Single and paired replacements in a minibinder for an acyl-CoA thioesterase

The target is an acyl-CoA thioesterase from Actinomycetota, possibly one domain of it: MDSPFRHRFRVRYAECDPQGVVFNAHYLAYADVVMTELWRQGVPGGYPAMIDAGADMVVAEANLRFRSSARFDDELDAQLAVTRLGTTGMTTLIRLLSDGELVCEIDLRHVFVAADGSGKVPIPDPVRNGLEPHLAEPATDAVSS

The starting binder is: GPTGLEEIKLRERRDEKGNLVFTLSVNGETHEATLDPKKDRTVTLTVRDKYDLPVVVTMTFEEPALQ

Backbone model:
Amino acid sequence: MDSPFRHRFRVRYAECDPQGVVFNAHYLAYADVVMTELWRQGVPGGYPAMIDAGADMVVAEANLRFRSSARFDDELDAQLAVTRLGTTGMTTLIRLLSDGELVCEIDLRHVFVAADGSGKVPIPDPVRNGLEPHLAEPATDAVSS
Amino acid sequence: GPTGLEEIKLRERRDEKGNLVFTLSVNGETHEATLDPKKDRTVTLTVRDKYDLPVVVTMTFEEPALQ
Repeated sequence: MDSPFRHRFRVRYAECDPQGVVFNAHYLAYADVVMTELWRQGVPGGYPAMIDAGADMVVAEANLRFRSSARFDDELDAQLAVTRLGTTGMTTLIRLLSDGELVCEIDLRHVFVAADGSGKVPIPDPVRNGLEPHLAEPATDAVSS
Repeated sequence: GPTGLEEIKLRERRDEKGNLVFTLSVNGETHEATLDPKKDRTVTLTVRDKYDLPVVVTMTFEEPALQ
């Protein structure tokens, strides 16, 4: 079973301040990139097809923890685990590494919604099928509150 | 996108006192938060997604990231 979904990408100049350091909140955009690629690889037709079928996903909470800074031209190795997969919601953990060292962790709480804004919907079956291979066993036992 | 956070624009600066000031524009709305690195390592903002739903964003800086 493959736990984390992996995606590798390079930091671009536009993502950085004048000293070449990635803006902290830009990691939210990196989360979008990683998620889009997860959909591209695991869900027929990708994220746009889910939208076209009437479902979307939003984030209710994003917790970013910075260990260090990424810089222009760094290659980031993103490792995404689905940490909980419910009926209308899920949680994910994205670990971004540079040269084997952890730069940032991103915990996301996702909610699936109707694309017309009418409320929560169950995770569509094709989407659930694409997410399940990345479902990790929770690290929420004795070591987490 | 899959987060519901679109048109993300971020500005970060230091103010006269050395605080980190974050200006985050999401879906056409601008939010500002300030972090005093001598006292705090966590900053929280609430923004709105494309469906006008609240998104709580928390950024935590471990010691190496603040140095």

All structures and binding outcomes here are computed predictions, not measurements.

The thing to know about G1S/P2A is that it leaves the predicted interaction with the target about the same. The binder's Ser1 keeps the backbone hydrogen bond that glycine makes to target Tyr47 and adds one to target Asp32. Ala2 gains a backbone hydrogen bond to Asp32 and, like proline, rests against target Met35 and Tyr47, but it loses Thr36. Binder Leu5 and Lys50 also give up contacts, so gains and losses may cancel. The starting design remains the parent, the best design so far, on which each new variant is built.

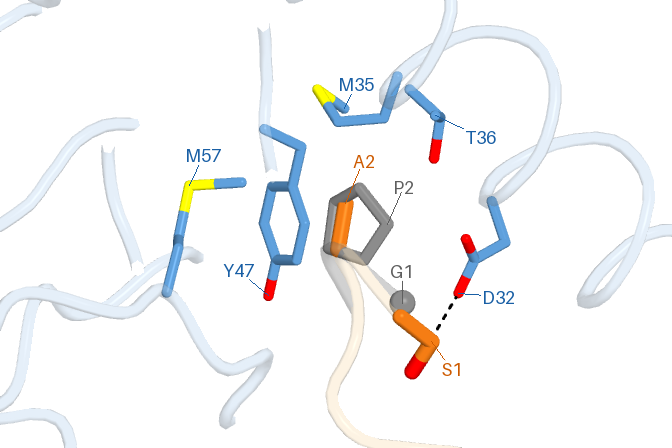
G1S/P2A near target Asp32, Met35, Thr36 and Tyr47, with old side chains in gray, new ones in orange and target residues in blue. Dashes in these pictures mark polar contacts in a single prediction; the description keeps to bonds found in a majority of the models.

The V56T variant, modelled in complex with the target, seems no different as a binder. In the binder's fifth strand, Val56 forms backbone hydrogen bonds with target Ala60 and Ala62, and threonine keeps them. Strands pair through their main chains, which probably explains why a side chain of similar shape serves equally well. The parent stays.

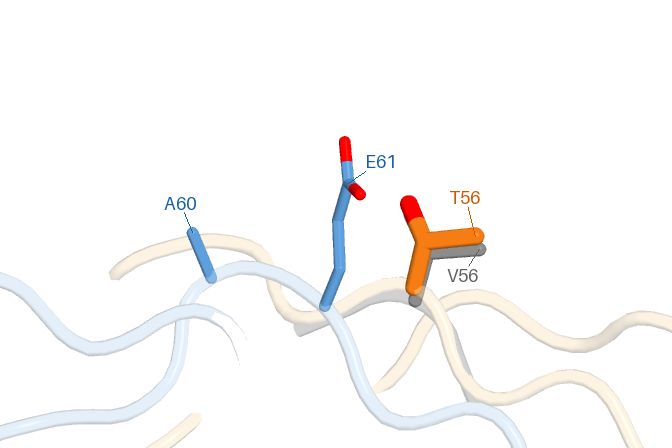
V56T beside target Ala60 and Glu61.

In the I8V/L10F variant, predicted recognition of the target is intact. Ile8, in the binder's opening loop, lies against target Leu28 and Ala29, whereas the shorter valine only grazes target Ala25. On the binder's first strand, Phe10 covers the same target residues as leucine: Phe23, Asn24 and Ala25. The pair brings no advantage and is not kept.

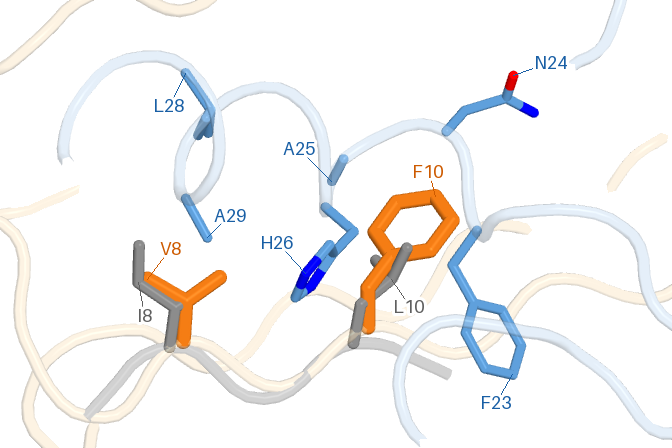
I8V/L10F with target Phe23, Asn24, Ala25, Leu28 and Ala29.

The modelled interaction between the target and the E6D variant is essentially unaffected. Neither glutamate nor the shorter aspartate at this binder loop position holds a steady contact with the target, and the charge is conserved. The parent is unchanged.

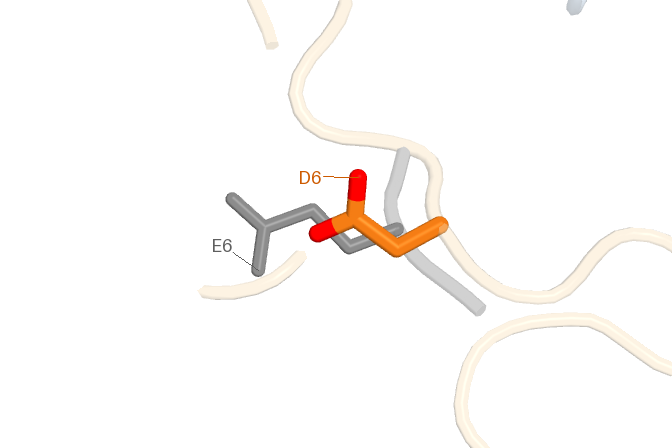
E6D, with no target residue close enough to draw.

L10F on its own leaves predicted binding where it is. The ring meets target Phe23, Asn24 and Ala25, just as the binder's leucine does. This patch apparently accepts either hydrophobic side chain without rewarding the extra bulk, and the parent keeps leucine.

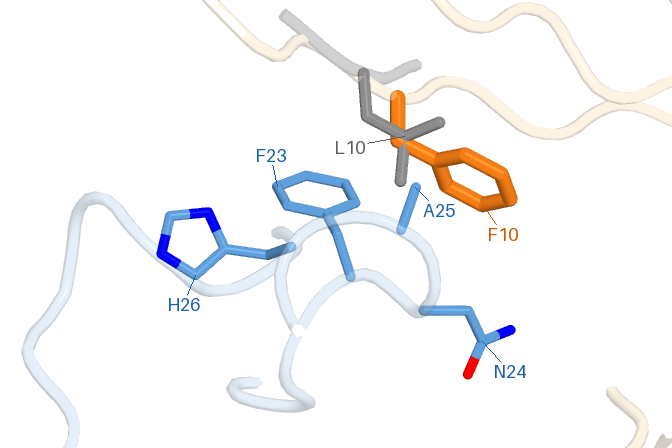
L10F beside target Phe23, Asn24, Ala25 and His26.

The F22R variant is seemingly a weaker binder in the model. Phe22, on the binder's second strand, only brushes target Asn24, and arginine makes no lasting contact. The losses fall elsewhere: binder Leu10 no longer rests on Asn24, Glu12 loses a hydrogen bond to it, and Thr3 loses its backbone bond with target Val59. The aromatic ring may help hold its neighbours in place, a job poorly suited to a flexible, charged side chain. The replacement is dropped.

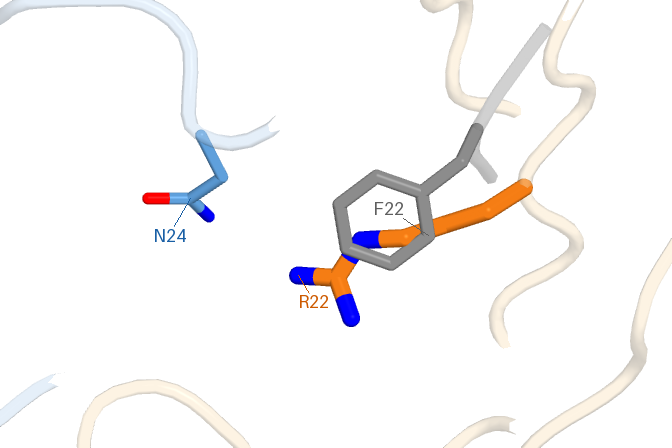
F22R near target Asn24.

With R11T, recognition of the target is predicted to be preserved. Side chains alternate between the faces of a strand, so binder position 11 probably points away from the surface that Leu10 and Glu12 touch. Neither arginine nor threonine contacts the target steadily, and the parent stands.

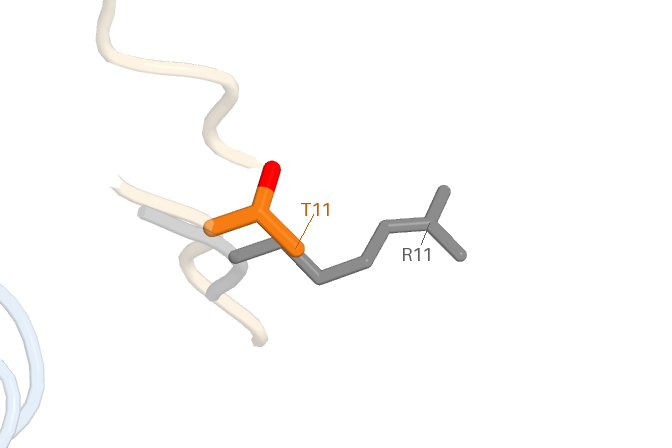
R11T, with no target residue near enough to show.

The computed interaction is about the same for the E12L variant. The binder's Glu12 lies against target Phe23 and Asn24 and hydrogen bonds to both the side chain and backbone of Asn24. Leucine keeps none of this. Those bonds may be worth little once the cost of stripping water from glutamate is paid, or new contacts, such as binder Ala65 with target Ser68, may compensate. The parent retains glutamate.

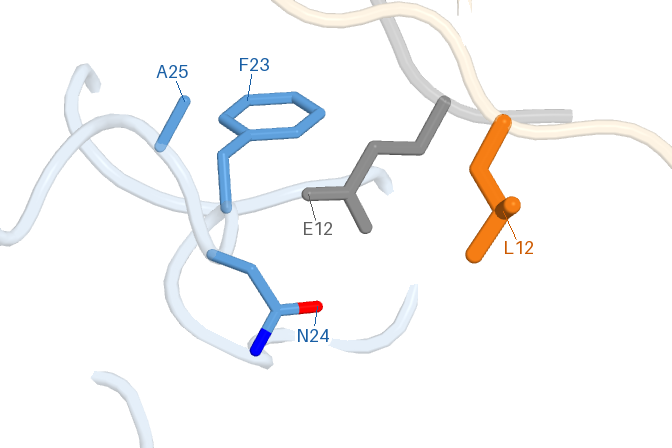
E12L with target Phe23, Asn24 and Ala25.

A65S makes little difference to the predicted interaction. Ala65, in the binder's tail, scarcely reaches target Phe66. Serine hydrogen bonds to that residue's backbone and settles against it and target Ser68. An added bond in a presumably mobile, exposed tail need not improve a design, and this one is not carried forward.

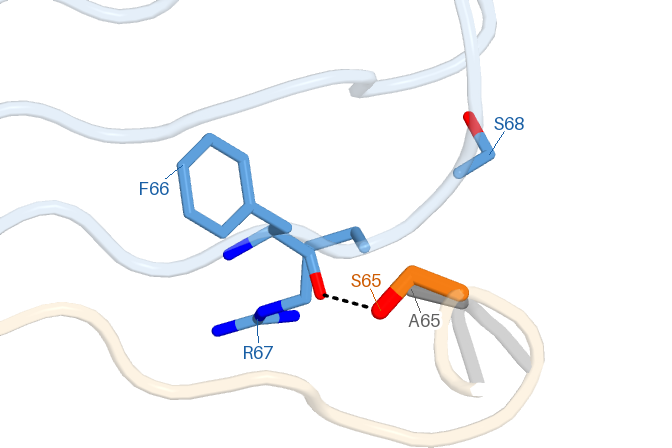
A65S beside target Phe66, Arg67 and Ser68.

Modelled with the target, the P54E/V57Q variant appears to bind more weakly. Both positions lie in the binder's fifth strand. Pro54 lightly touches target Val59 and Ala60, and glutamate grazes only Ala60. Val57 sits against target Leu28, whereas glutamine leaves it for target Ala62. Losing that hydrophobic pairing is a plausible cause, as is losing proline's rigidity, but the two cannot be separated here. Neither replacement is kept.

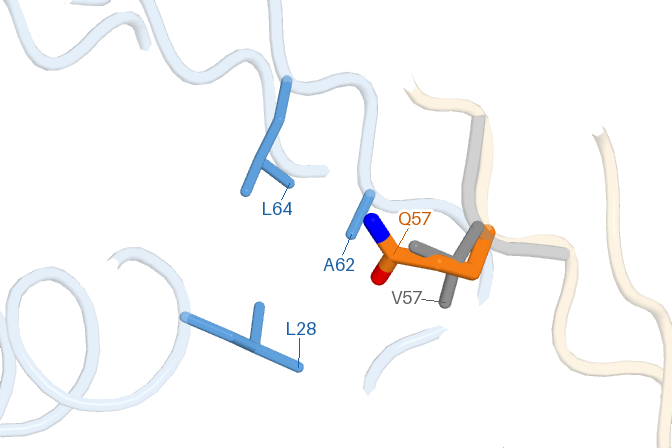
V57Q with target Leu28, Ala62 and Leu64.

In the E12L/L24Q variant, predicted recognition is poorer. The binder's Leu12 again gives up the contacts with target Phe23 and Asn24. On the binder's second strand, Leu24 just reaches target Ala25, and glutamine loses that touch. Binder Thr3, Leu10 and Lys50 also lose contacts. Since E12L alone is tolerated, suspicion falls on L24Q or on the combination, perhaps because a polar side chain unsettles hydrophobic packing within the binder. The parent stays.

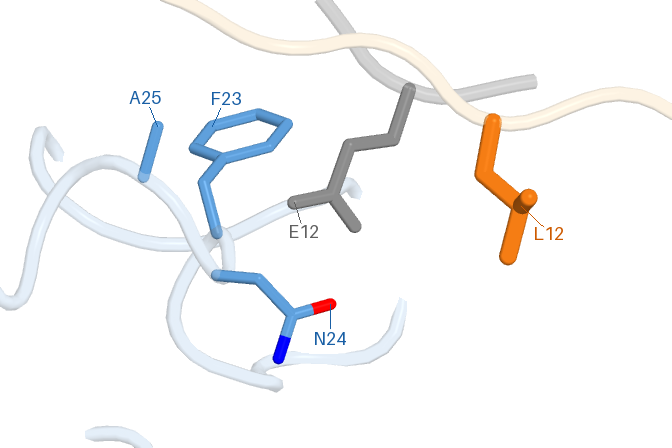
E12L in the paired variant, near target Phe23, Asn24 and Ala25.

The target's modelled interaction with the V55A variant is largely unaffected. Val55, in the binder's fifth strand, leans on target Val59, while alanine only skims Val59 and Ala60. That side-chain contact seems dispensable, possibly because the neighbouring backbone bonds hold the strand in position. Valine remains in the parent.

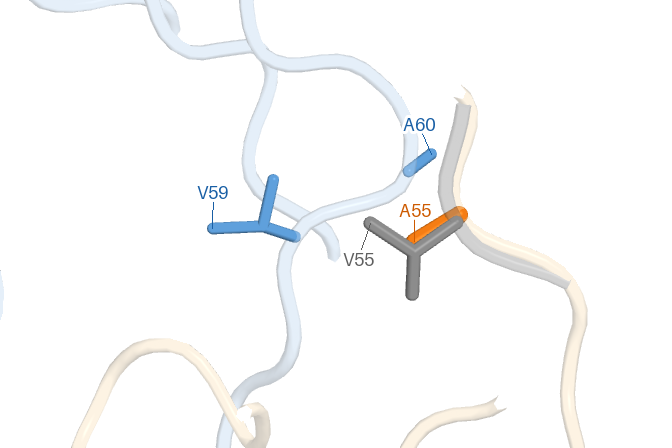
V55A beside target Val59 and Ala60.

The thing to know about E6D/P64A is that it is predicted to strengthen the interaction. Neither original binder residue contacts the target steadily. Asp6 now sits near target Asp32, a normally unfavorable meeting of like charges, and Ala64 in the tail just reaches target Arg67. Binder Ala65 gains contact with target Ser68, while Leu10, Lys50 and Tyr51 each lose an interaction. These contacts do not explain the gain. E6D alone is neutral, so a tail freed from proline may matter, but P64A is not tested alone. This variant becomes the parent.

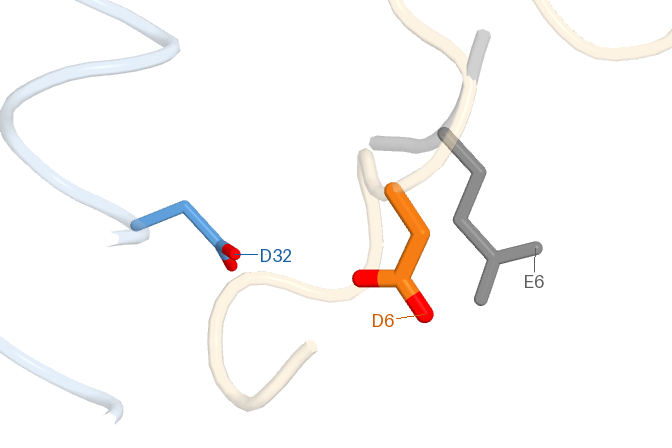
E6D in the paired variant, near target Asp32.

The I8V/A65L variant, in its modelled complex, looks no different from the new parent as a binder. This time binder Val8 keeps isoleucine's contact with target Leu28, and Leu65 lies against target Phe66 and Ser68 as alanine does. With the same partners before and after, side-chain size seems to matter little at these loop positions. Neither replacement is adopted.

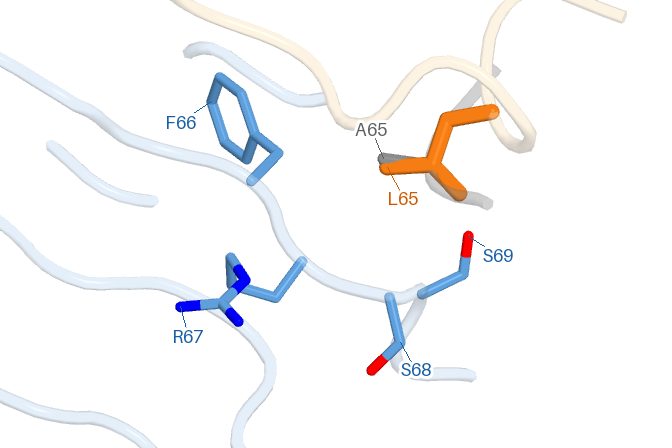
A65L with target Phe66, Arg67, Ser68 and Ser69.

In the H31S variant, predicted recognition of the target is far better. Position 31 is on the binder's third strand, and neither histidine nor serine has a steady target contact. What shifts is the binder's N-terminal loop. Gly1 loses its backbone bond to target Tyr47, and Pro2 leaves target Met35 and Thr36. In exchange, Pro2 and Thr3 form backbone hydrogen bonds to target Trp39 and His110, respectively, and Leu5 settles on target Ala31. The smaller side chain may alter the fold enough to let the loop seat better, although the contacts do not show how. H31S joins E6D/P64A in the parent.

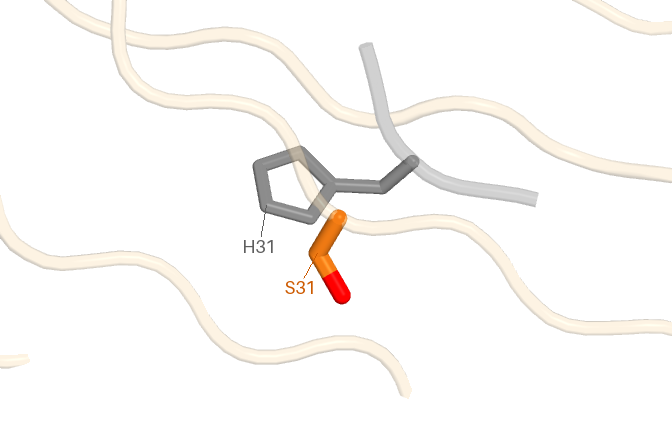
H31S, with no target residue within drawing distance.

The predicted interaction neither benefits nor suffers appreciably in the T58H variant. The binder's Thr58 pairs through its backbone with target Ala62 and Leu64. Histidine preserves that pairing, hydrogen bonds to target Glu61, and lies against Glu61 and Asn63. As at position 56, the main chain appears to do the important work, and the parent keeps threonine.

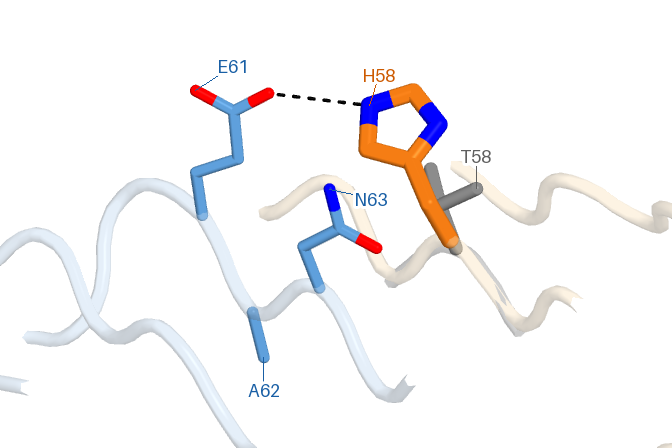
T58H beside target Glu61, Ala62 and Asn63.

E62R leaves the computed interaction much as it is. Glu62, just past the binder's fifth strand, forms a salt bridge with target Arg67. Arginine turns this into a like-charge encounter but retains the packing against Arg67 and the backbone bond with target Phe66. Meanwhile, binder Leu5 and Ile8 gain contact with target Leu28, and Asp6 moves away from target Asp32. Either the salt bridge is worth little or these shifts offset its loss. The parent is retained.

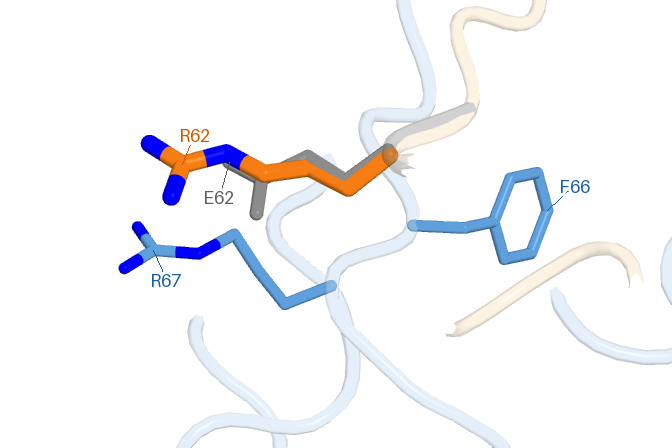
E62R with target Phe66 and Arg67.

The best design overall is E6D/H31S/P64A, which is predicted to bind far better than the start, with a confidently modelled interface: GPTGLDEIKLRERRDEKGNLVFTLSVNGETSEATLDPKKDRTVTLTVRDKYDLPVVVTMTFEEAALQ

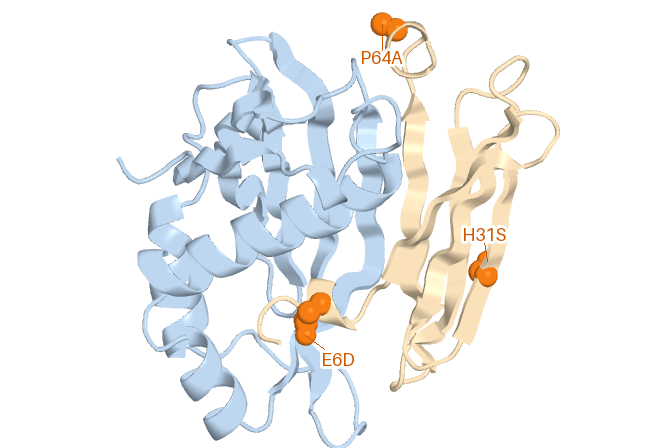
The whole final complex, with the target in pale blue, the binder in pale orange and the side chains that differ from the start as orange spheres.

The predictions favor a binder that lays a strand alongside target residues Ala60 to Phe66. Binder positions 56, 58, 60 and 62 supply the backbone hydrogen bonds, and the side chains tried at 56, 58 and 62 make little difference. Between them, hydrophobic residues cover the target: Val57 on Leu28, Met59 on Leu64 and Phe66, and Phe61 on Asn24 and Phe66. Nearby, binder position 10 accepts leucine or phenylalanine, and Glu12 hydrogen bonds to target Asn24 but is replaceable.

The best model also seats the N-terminal loop, with binder Pro2 against target Trp39 and Tyr47, Thr3 bonded to target Asp32 and His110, and Leu5 among target Ala31, Met35, Val59 and Leu108. Binder Lys50 and Tyr51 engage target Asp56 through a salt bridge and a hydrogen bond, though neither is varied here.

The predictions favor serine over histidine at binder position 31, away from the target, along with the Asp6 and Ala64 pair. They disfavor variants that put charged or polar residues in place of the binder's Phe22, Leu24, or Pro54 and Val57, although only F22R is tested alone. Extra hydrogen bonds at the edges of the interface bring no predicted gain.